# Mutating a nanobody against a DUF4440 protein

The target was the DUF4440 domain-containing protein from Nonomuraea dietziae.

Target sequence: MSTPPDSPPDLTLADDDADACRAEIVRHHRVIEDWLTGRGARADLPAFADAHTPAFTLITPDGEALPLPRVLAMIETAYGAAPTIAIAIRDVKVVVSAESFVVATYEEHHGGQDPGVRRATVVLVRDATAPHGLRWAHLHETWTRVSSEQPPA

Starting nanobody: EVQLLESGGGLVQPGGSLRLSCAASGRGFEFLRMGWFRQAPGKGREFVATIGPFEGITYYGDSVKGRFTISRDNSKNTAYLQMNSLRAEDTAVYYCAAGHPFFGSPPKHEGYQYWGQGTQVTVSS

This is the structural model for those sequences.
Amino acid sequence: MSTPPDSPPDLTLADDDADACRAEIVRHHRVIEDWLTGRGARADLPAFADAHTPAFTLITPDGEALPLPRVLAMIETAYGAAPTIAIAIRDVKVVVSAESFVVATYEEHHGGQDPGVRRATVVLVRDATAPHGLRWAHLHETWTRVSSEQPPA
Amino acid sequence: EVQLLESGGGLVQPGGSLRLSCAASGRGFEFLRMGWFRQAPGKGREFVATIGPFEGITYYGDSVKGRFTISRDNSKNTAYLQMNSLRAEDTAVYYCAAGHPFFGSPPKHEGYQYWGQGTQVTVSS
């Protein structure tokens, strides 16, 4: 459902969408953190994969465009690679609520290993079979700041 | 665990060229970001170049852009740094590094979890 043209930008019909996005984004990063620290089970990889649509794509902060099979191969090799990482999700904001999808932005804060912040835009498609009714269709990440000594590619 | 071994360092005259190699052992080389850093005497570690996983998007430090080329051969688990038009200022120990793309940014050492022991490059007449 789209907002009327005269609605304020952040007044969508669904406080439920904001809550659902926050819940799904937090849930997904809990799975990622458990994987990266090695505290999760290796059998959890299918649950990670299932959070995404089959056509999921990722734009990494490095600028790599990756389809889901490559994302899965990369995450599989990263099991336990960051034993002390802590991931906190902040500032989740719904940008668009539509009938079949939601677009949200958020910050991904790392503590422990690799302290830092990434900003992300995510497209989540509505799927009643998903834990919070949302599946990951596209994710675009960037660092919060680009160093003046590292020009963009 | 990934181990990295650099080779190809040495003494070269200004304007010359060298090619550094970084051989990786272990699985998953093609999924790793590969990078080169350097450290001159009395200076901090400086980012030189990085190449992303797979087809590899590259980034270069300002001081080497246009002169150095990073590349990778995933079939040989090896990354390369071609250094052309070398200057005295390029004299340093060069370190190969590898990291999972889920961590850090390419110019920062925190983006790399595995490091070689370094190879000396000396540019001198």

All structures and binding outcomes here were computed, and none was measured.

## The CDR2 and CDR3 loops

Step 1. After F54→P + G56→N + F103→K + G104→S (numbered sequentially along the chain), the binder was predicted to hold the target more loosely than the starting design, which remained the current lead. F103 had rested against target L36, A81, A82, I85 and D114, whereas lysine kept only D114, through a salt bridge. P54 left target L66, R70 and M74, S104 lost glycine's backbone hydrogen bonds, and the binder shifted. The new charge pair may have been poor compensation for the nonpolar contact lost.

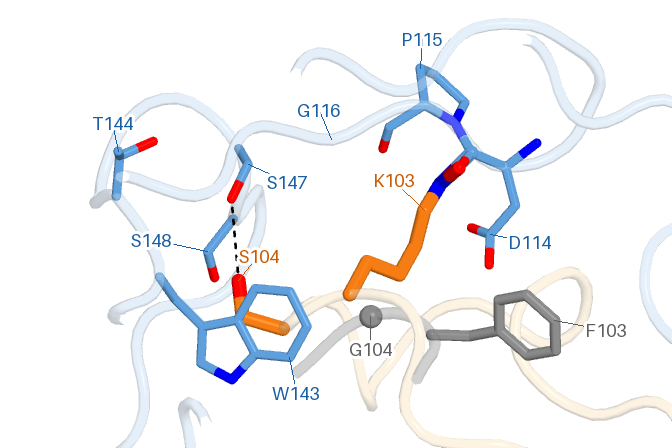
F103→K + G104→S near target D114 and W143, with old side chains gray, new ones orange and target residues blue. Each close-up shows one of several predicted models, with close polar atoms joined by dashes; some don't hold up in repeat predictions, and the text doesn't count them.

Step 2. With F54→N + E55→K + S105→G + E110→W, the binder appeared in the model to bind less tightly. N54 only grazed target E64, and K55 gave up the salt bridge to target R70, a residue lysine would tend to repel. G105 largely withdrew from target W143. In the shifted pose W110 reached target P115, apparently too little to offset these losses.

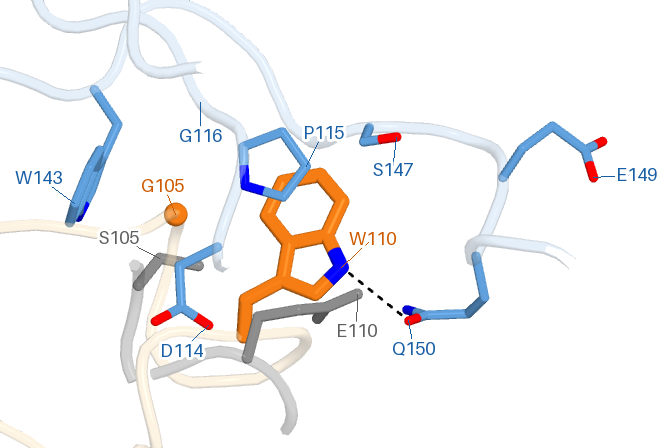
E110→W + S105→G beside target D114, P115 and W143.

Step 3. Binding was computed for P53→A + F54→L + G56→A + H100→R, which hurt it badly. In the current lead, P53 lay against target E64, F54 against target L66, R70 and M74, and H100 against target A78 and A81. The variant could not be placed reliably on the target, so its contacts offered no explanation.

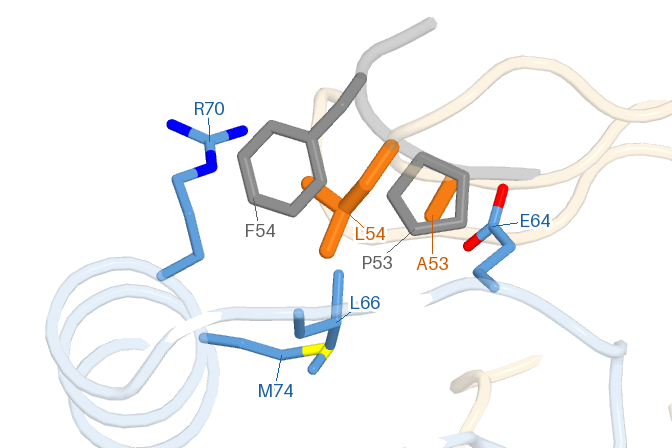
F54→L + P53→A with target E64, L66, R70 and M74.

Step 4. In terms of predicted binding, F31→Y + F103→L left the binder on par with the current lead, and was not adopted. Y31 covered target A73, M74 and T77 just as phenylalanine had, while L103 retained target A82 and D114. The binder shifted, and E55 traded its salt bridge to target R70 for a backbone hydrogen bond to target E64, suggesting that the bridge was replaceable.

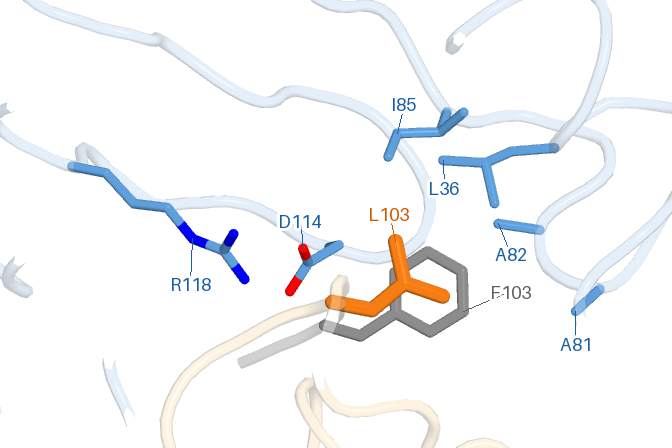
F103→L among target L36, A81, A82, I85 and D114.

## Around target D62, A82 and D114

Step 5. In the R33→P + T58→R + Y59→F + G104→S variant, modelled binding was far weaker than in the current lead. Target D62 lost both its salt bridge with binder R33 and the hydrogen bond from binder Y59 to its backbone, since proline has no charge and phenylalanine no hydroxyl. S104 lost the backbone bonds to target D114 and W143, and R58 made no lasting contact. Stripping D62 of these partners probably contributed, though no mutation was tested alone.

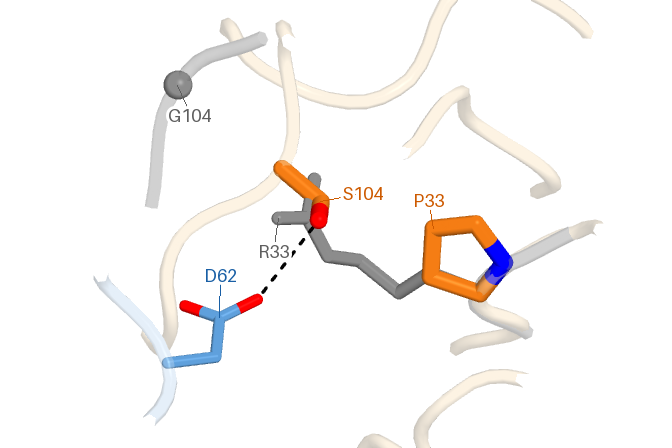
G104→S + R33→P near target D62, with the old binder overlaid on the new pose.

Step 6. For F103→I + E110→G, the computed verdict was stabilizing, and this variant became the current lead. I103 kept target L36, A81 and A82, a nonpolar patch suited to a branched hydrocarbon, while releasing target I85 and D114. Binder E110 had only brushed target D114, so its removal may have eased repulsion between the acids. Binder F102 also gained target V71, and the backbone bond of binder G104 to target D114 gave way to one with target H110. Neither mutation could be credited alone.

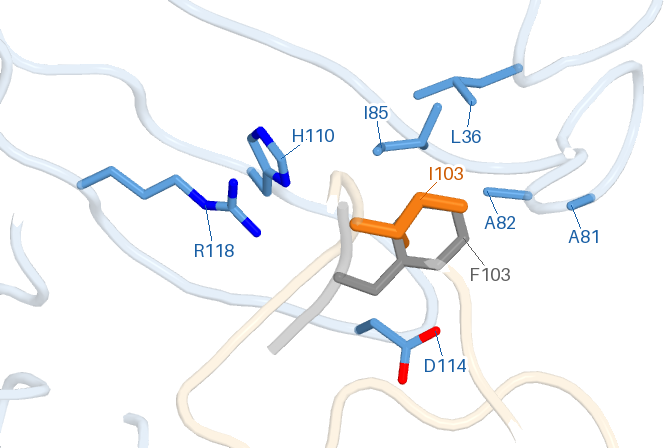
F103→I surrounded by target L36, A81, A82 and H110.

Step 7. After F31→L + I103→R + S105→A + Q113→L, the binder was expected to grip more loosely than the current lead. R103 formed a salt bridge with target D114 but abandoned target L36 and A81, much as lysine had, again suggesting that this site preferred a nonpolar side chain. Binder position 113 exchanged a hydrogen bond to target D114 for contact with target A81. A105 settled against target D114, and L31 preserved the contacts of F31.

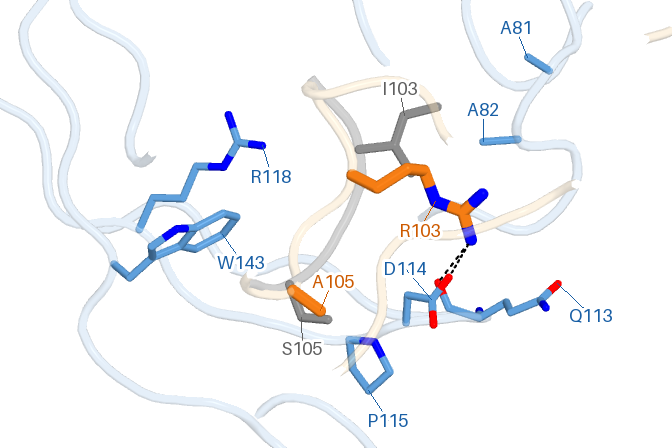
I103→R + S105→A near target A82, D114 and R118.

## The target helix from R70 to A78 and its surroundings

Step 8. With F31→W + R33→T + P106→L + K108→V, the binder was predicted to bind less tightly. T33 lost the salt bridge to target D62, and the bulkier W31 kept target A73 and M74 but not T77. L106 still met target W143, while binder position 108 had no stable contact before or after. As in step 5, losing R33 was a plausible cause.

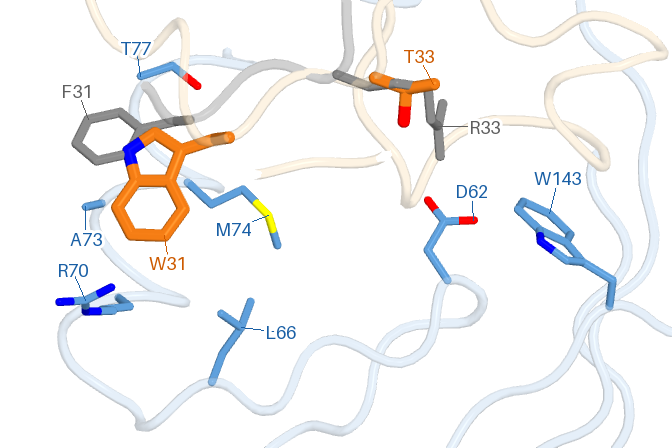
F31→W + R33→T with target D62, A73, M74 and T77.

Step 9. Binding was modelled for F54→E + G56→Y + H100→G + H109→F, which harmed it greatly. E54 replaced nonpolar packing with a negative charge close to target E64, a likely source of repulsion. G100 had no side chain to cover target T77, A78 and A81 as histidine had. The added rings offered little, as Y56 found no steady partner and F109 merely skimmed the target's C-terminal tail.

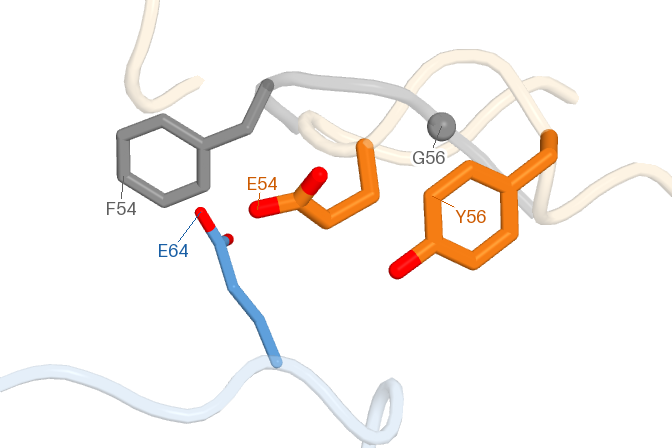
F54→E + G56→Y near target E64, with the old binder overlaid on the new pose.

Step 10. In terms of expected binding, H100→L + F102→L made the binder inferior to the current lead. L100 held target A78 but lost T77 and A81, and L102 held target M74 and I75 but lost V71. Each leucine covered less of the target than the ring it replaced, though this step could not show which loss mattered.

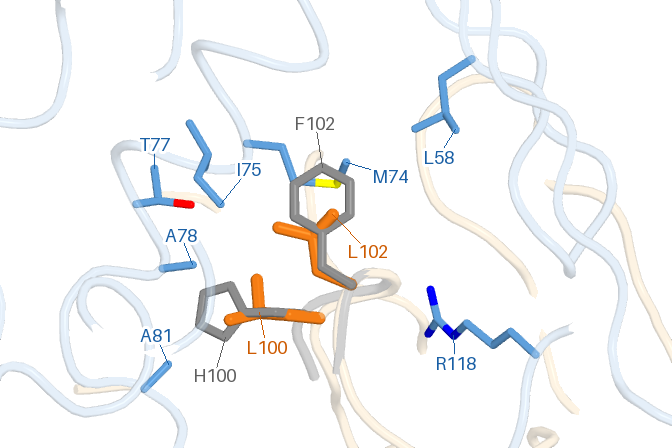
F102→L + H100→L beside target M74, I75, T77, A78 and A81.

Step 11. In the F31→Y + I57→L variant, predicted binding was about as strong as in the current lead, which was retained. Y31 again lay on target A73, M74 and T77. L57 kept target G63 and E64 and added a backbone hydrogen bond to the latter. Both positions seemed to tolerate conservative mutations.

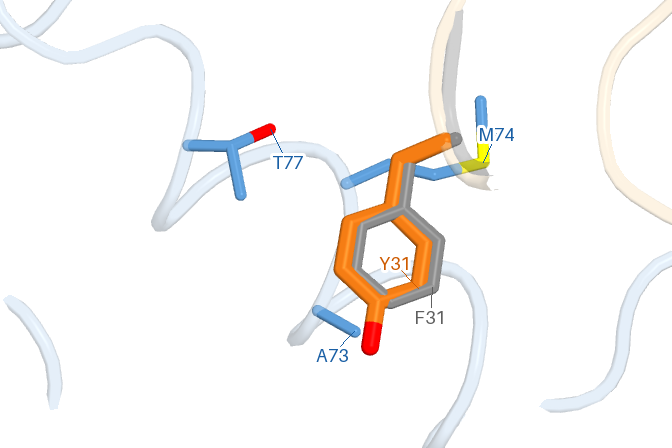
F31→Y against target A73, M74 and T77.

Step 12. The change E55→K + F102→R was computed to destabilize the complex. K55 again lost the salt bridge to target R70 and gained nothing. R102 still lay along target M74 and I75 and paired with target E141, but it lost target V71 and brought its positive charge near target R118. That repulsion may have undercut the new salt bridge.

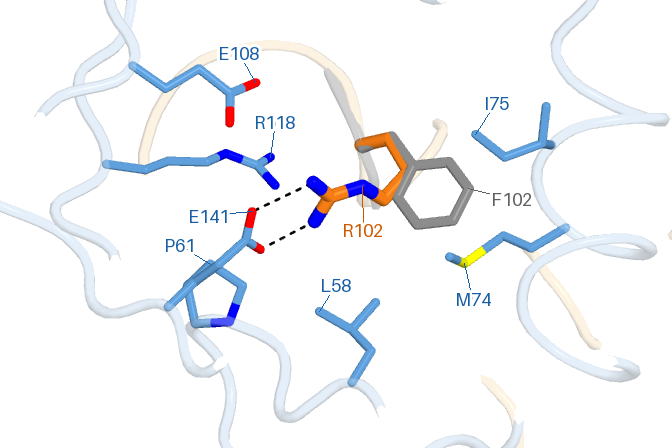
F102→R among target M74, I75, R118 and E141.

Step 13. After F31→L + F102→L, the modelled binder held on about as tightly as the current lead, which stayed in place. L31 kept target A73, M74 and T77. L102 again lost target V71, this time gaining a backbone hydrogen bond to target R118. Because leucine was tolerated here, H100→L became the likelier cause of the decline in step 10.

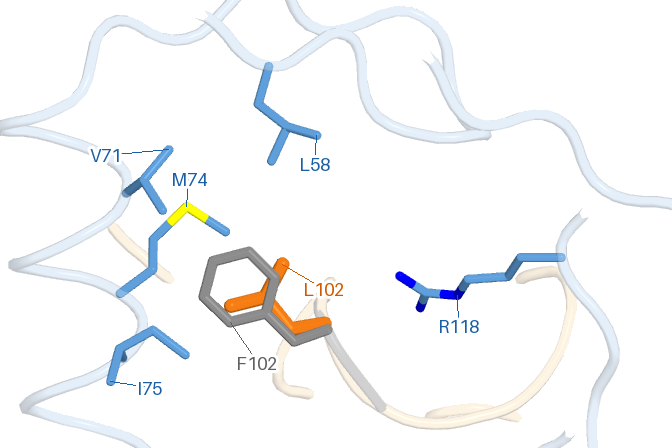
F102→L with target V71, M74, I75 and R118.

## The target's E64 strand and D114 loop

Step 14. With F54→S + E55→Q + P107→G + K108→R, the binder was predicted to bind more tightly, and this variant became the current lead. The pose shifted, and the packing of F54 and salt bridge of E55 gave way to hydrogen bonds. S54 and Q55 both made backbone bonds to target E64, while S54 also bonded to target R70 and Q55 to the backbone of target A65. Such neutral polar residues can suit the exposed edge of a strand.

In CDR3, G107 gave up proline's contacts with target D62 and W143. Where K108 had lacked a steady partner, R108 formed a salt bridge with target D114 and a hydrogen bond to the backbone of target P115. Either loop, or both, could have supplied the gain.

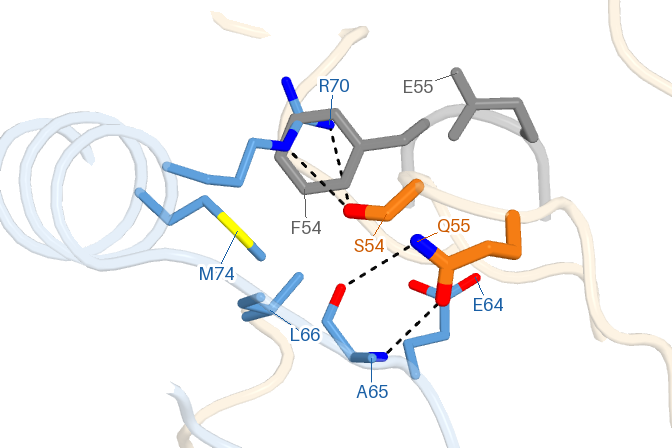
F54→S + E55→Q alongside target E64, A65 and R70.

Step 15. Binding was computed for G56→L + R108→H, which weakened it, so the current lead was kept. L56 lost glycine's backbone hydrogen bond to target E64, and binder P53 and S54 lost their bonds to target R70, perhaps because the loop needed glycine's flexibility. The shorter, mostly uncharged H108 hydrogen-bonded to target D114 but lacked both the salt bridge and the bond to target P115.

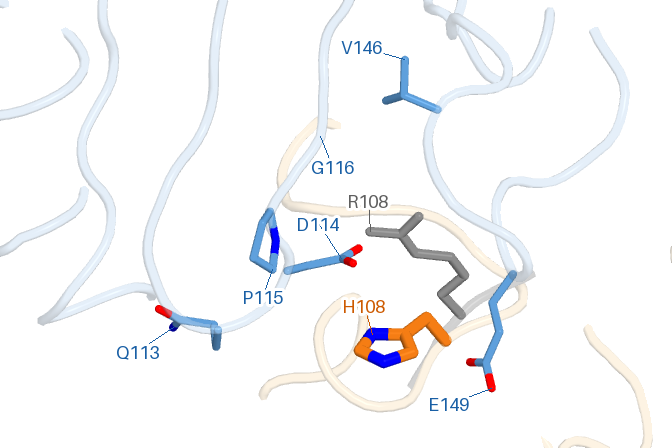
R108→H near target D114 and P115.

## The whole interface

The best design came from step 14 and carried F54→S + E55→Q + F103→I + P107→G + K108→R + E110→G. It was predicted to bind far better than the starting nanobody, with a confidently modelled interface.

Final sequence: EVQLLESGGGLVQPGGSLRLSCAASGRGFEFLRMGWFRQAPGKGREFVATIGPSQGITYYGDSVKGRFTISRDNSKNTAYLQMNSLRAEDTAVYYCAAGHPFIGSPGRHGGYQYWGQGTQVTVSS

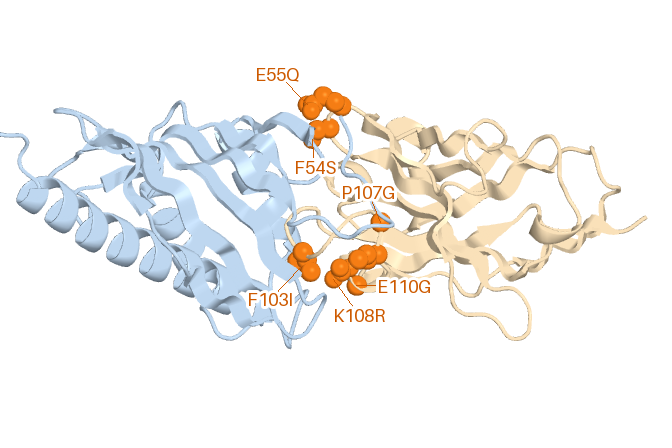
The final complex, with the target pale blue, the binder pale orange and side chains that differ from the start as orange spheres.

The predictions favored a nonpolar center. Binder F31 and F102 covered the target helix around M74, with leucine tolerated at both positions and tyrosine at 31. Binder H100 spanned target T77, A78 and A81, and an uncharged, hydrophobic residue such as I103 suited target L36, A81 and A82.

Around that center, they favored arginines at binder positions 33 and 108, paired with target D62 and D114, and a polar, flexible S54, Q55 and G56 segment hydrogen-bonded to the target's E64 strand.

They disfavored variants with positive charge at binder positions 55, 102 or 103, glutamate at 54, serine at 104, or replacements for R33, G56 or H100. Since every step combined mutations, these preferences remained inferences. A new salt bridge was no guarantee of better predicted binding, especially where it displaced nonpolar packing.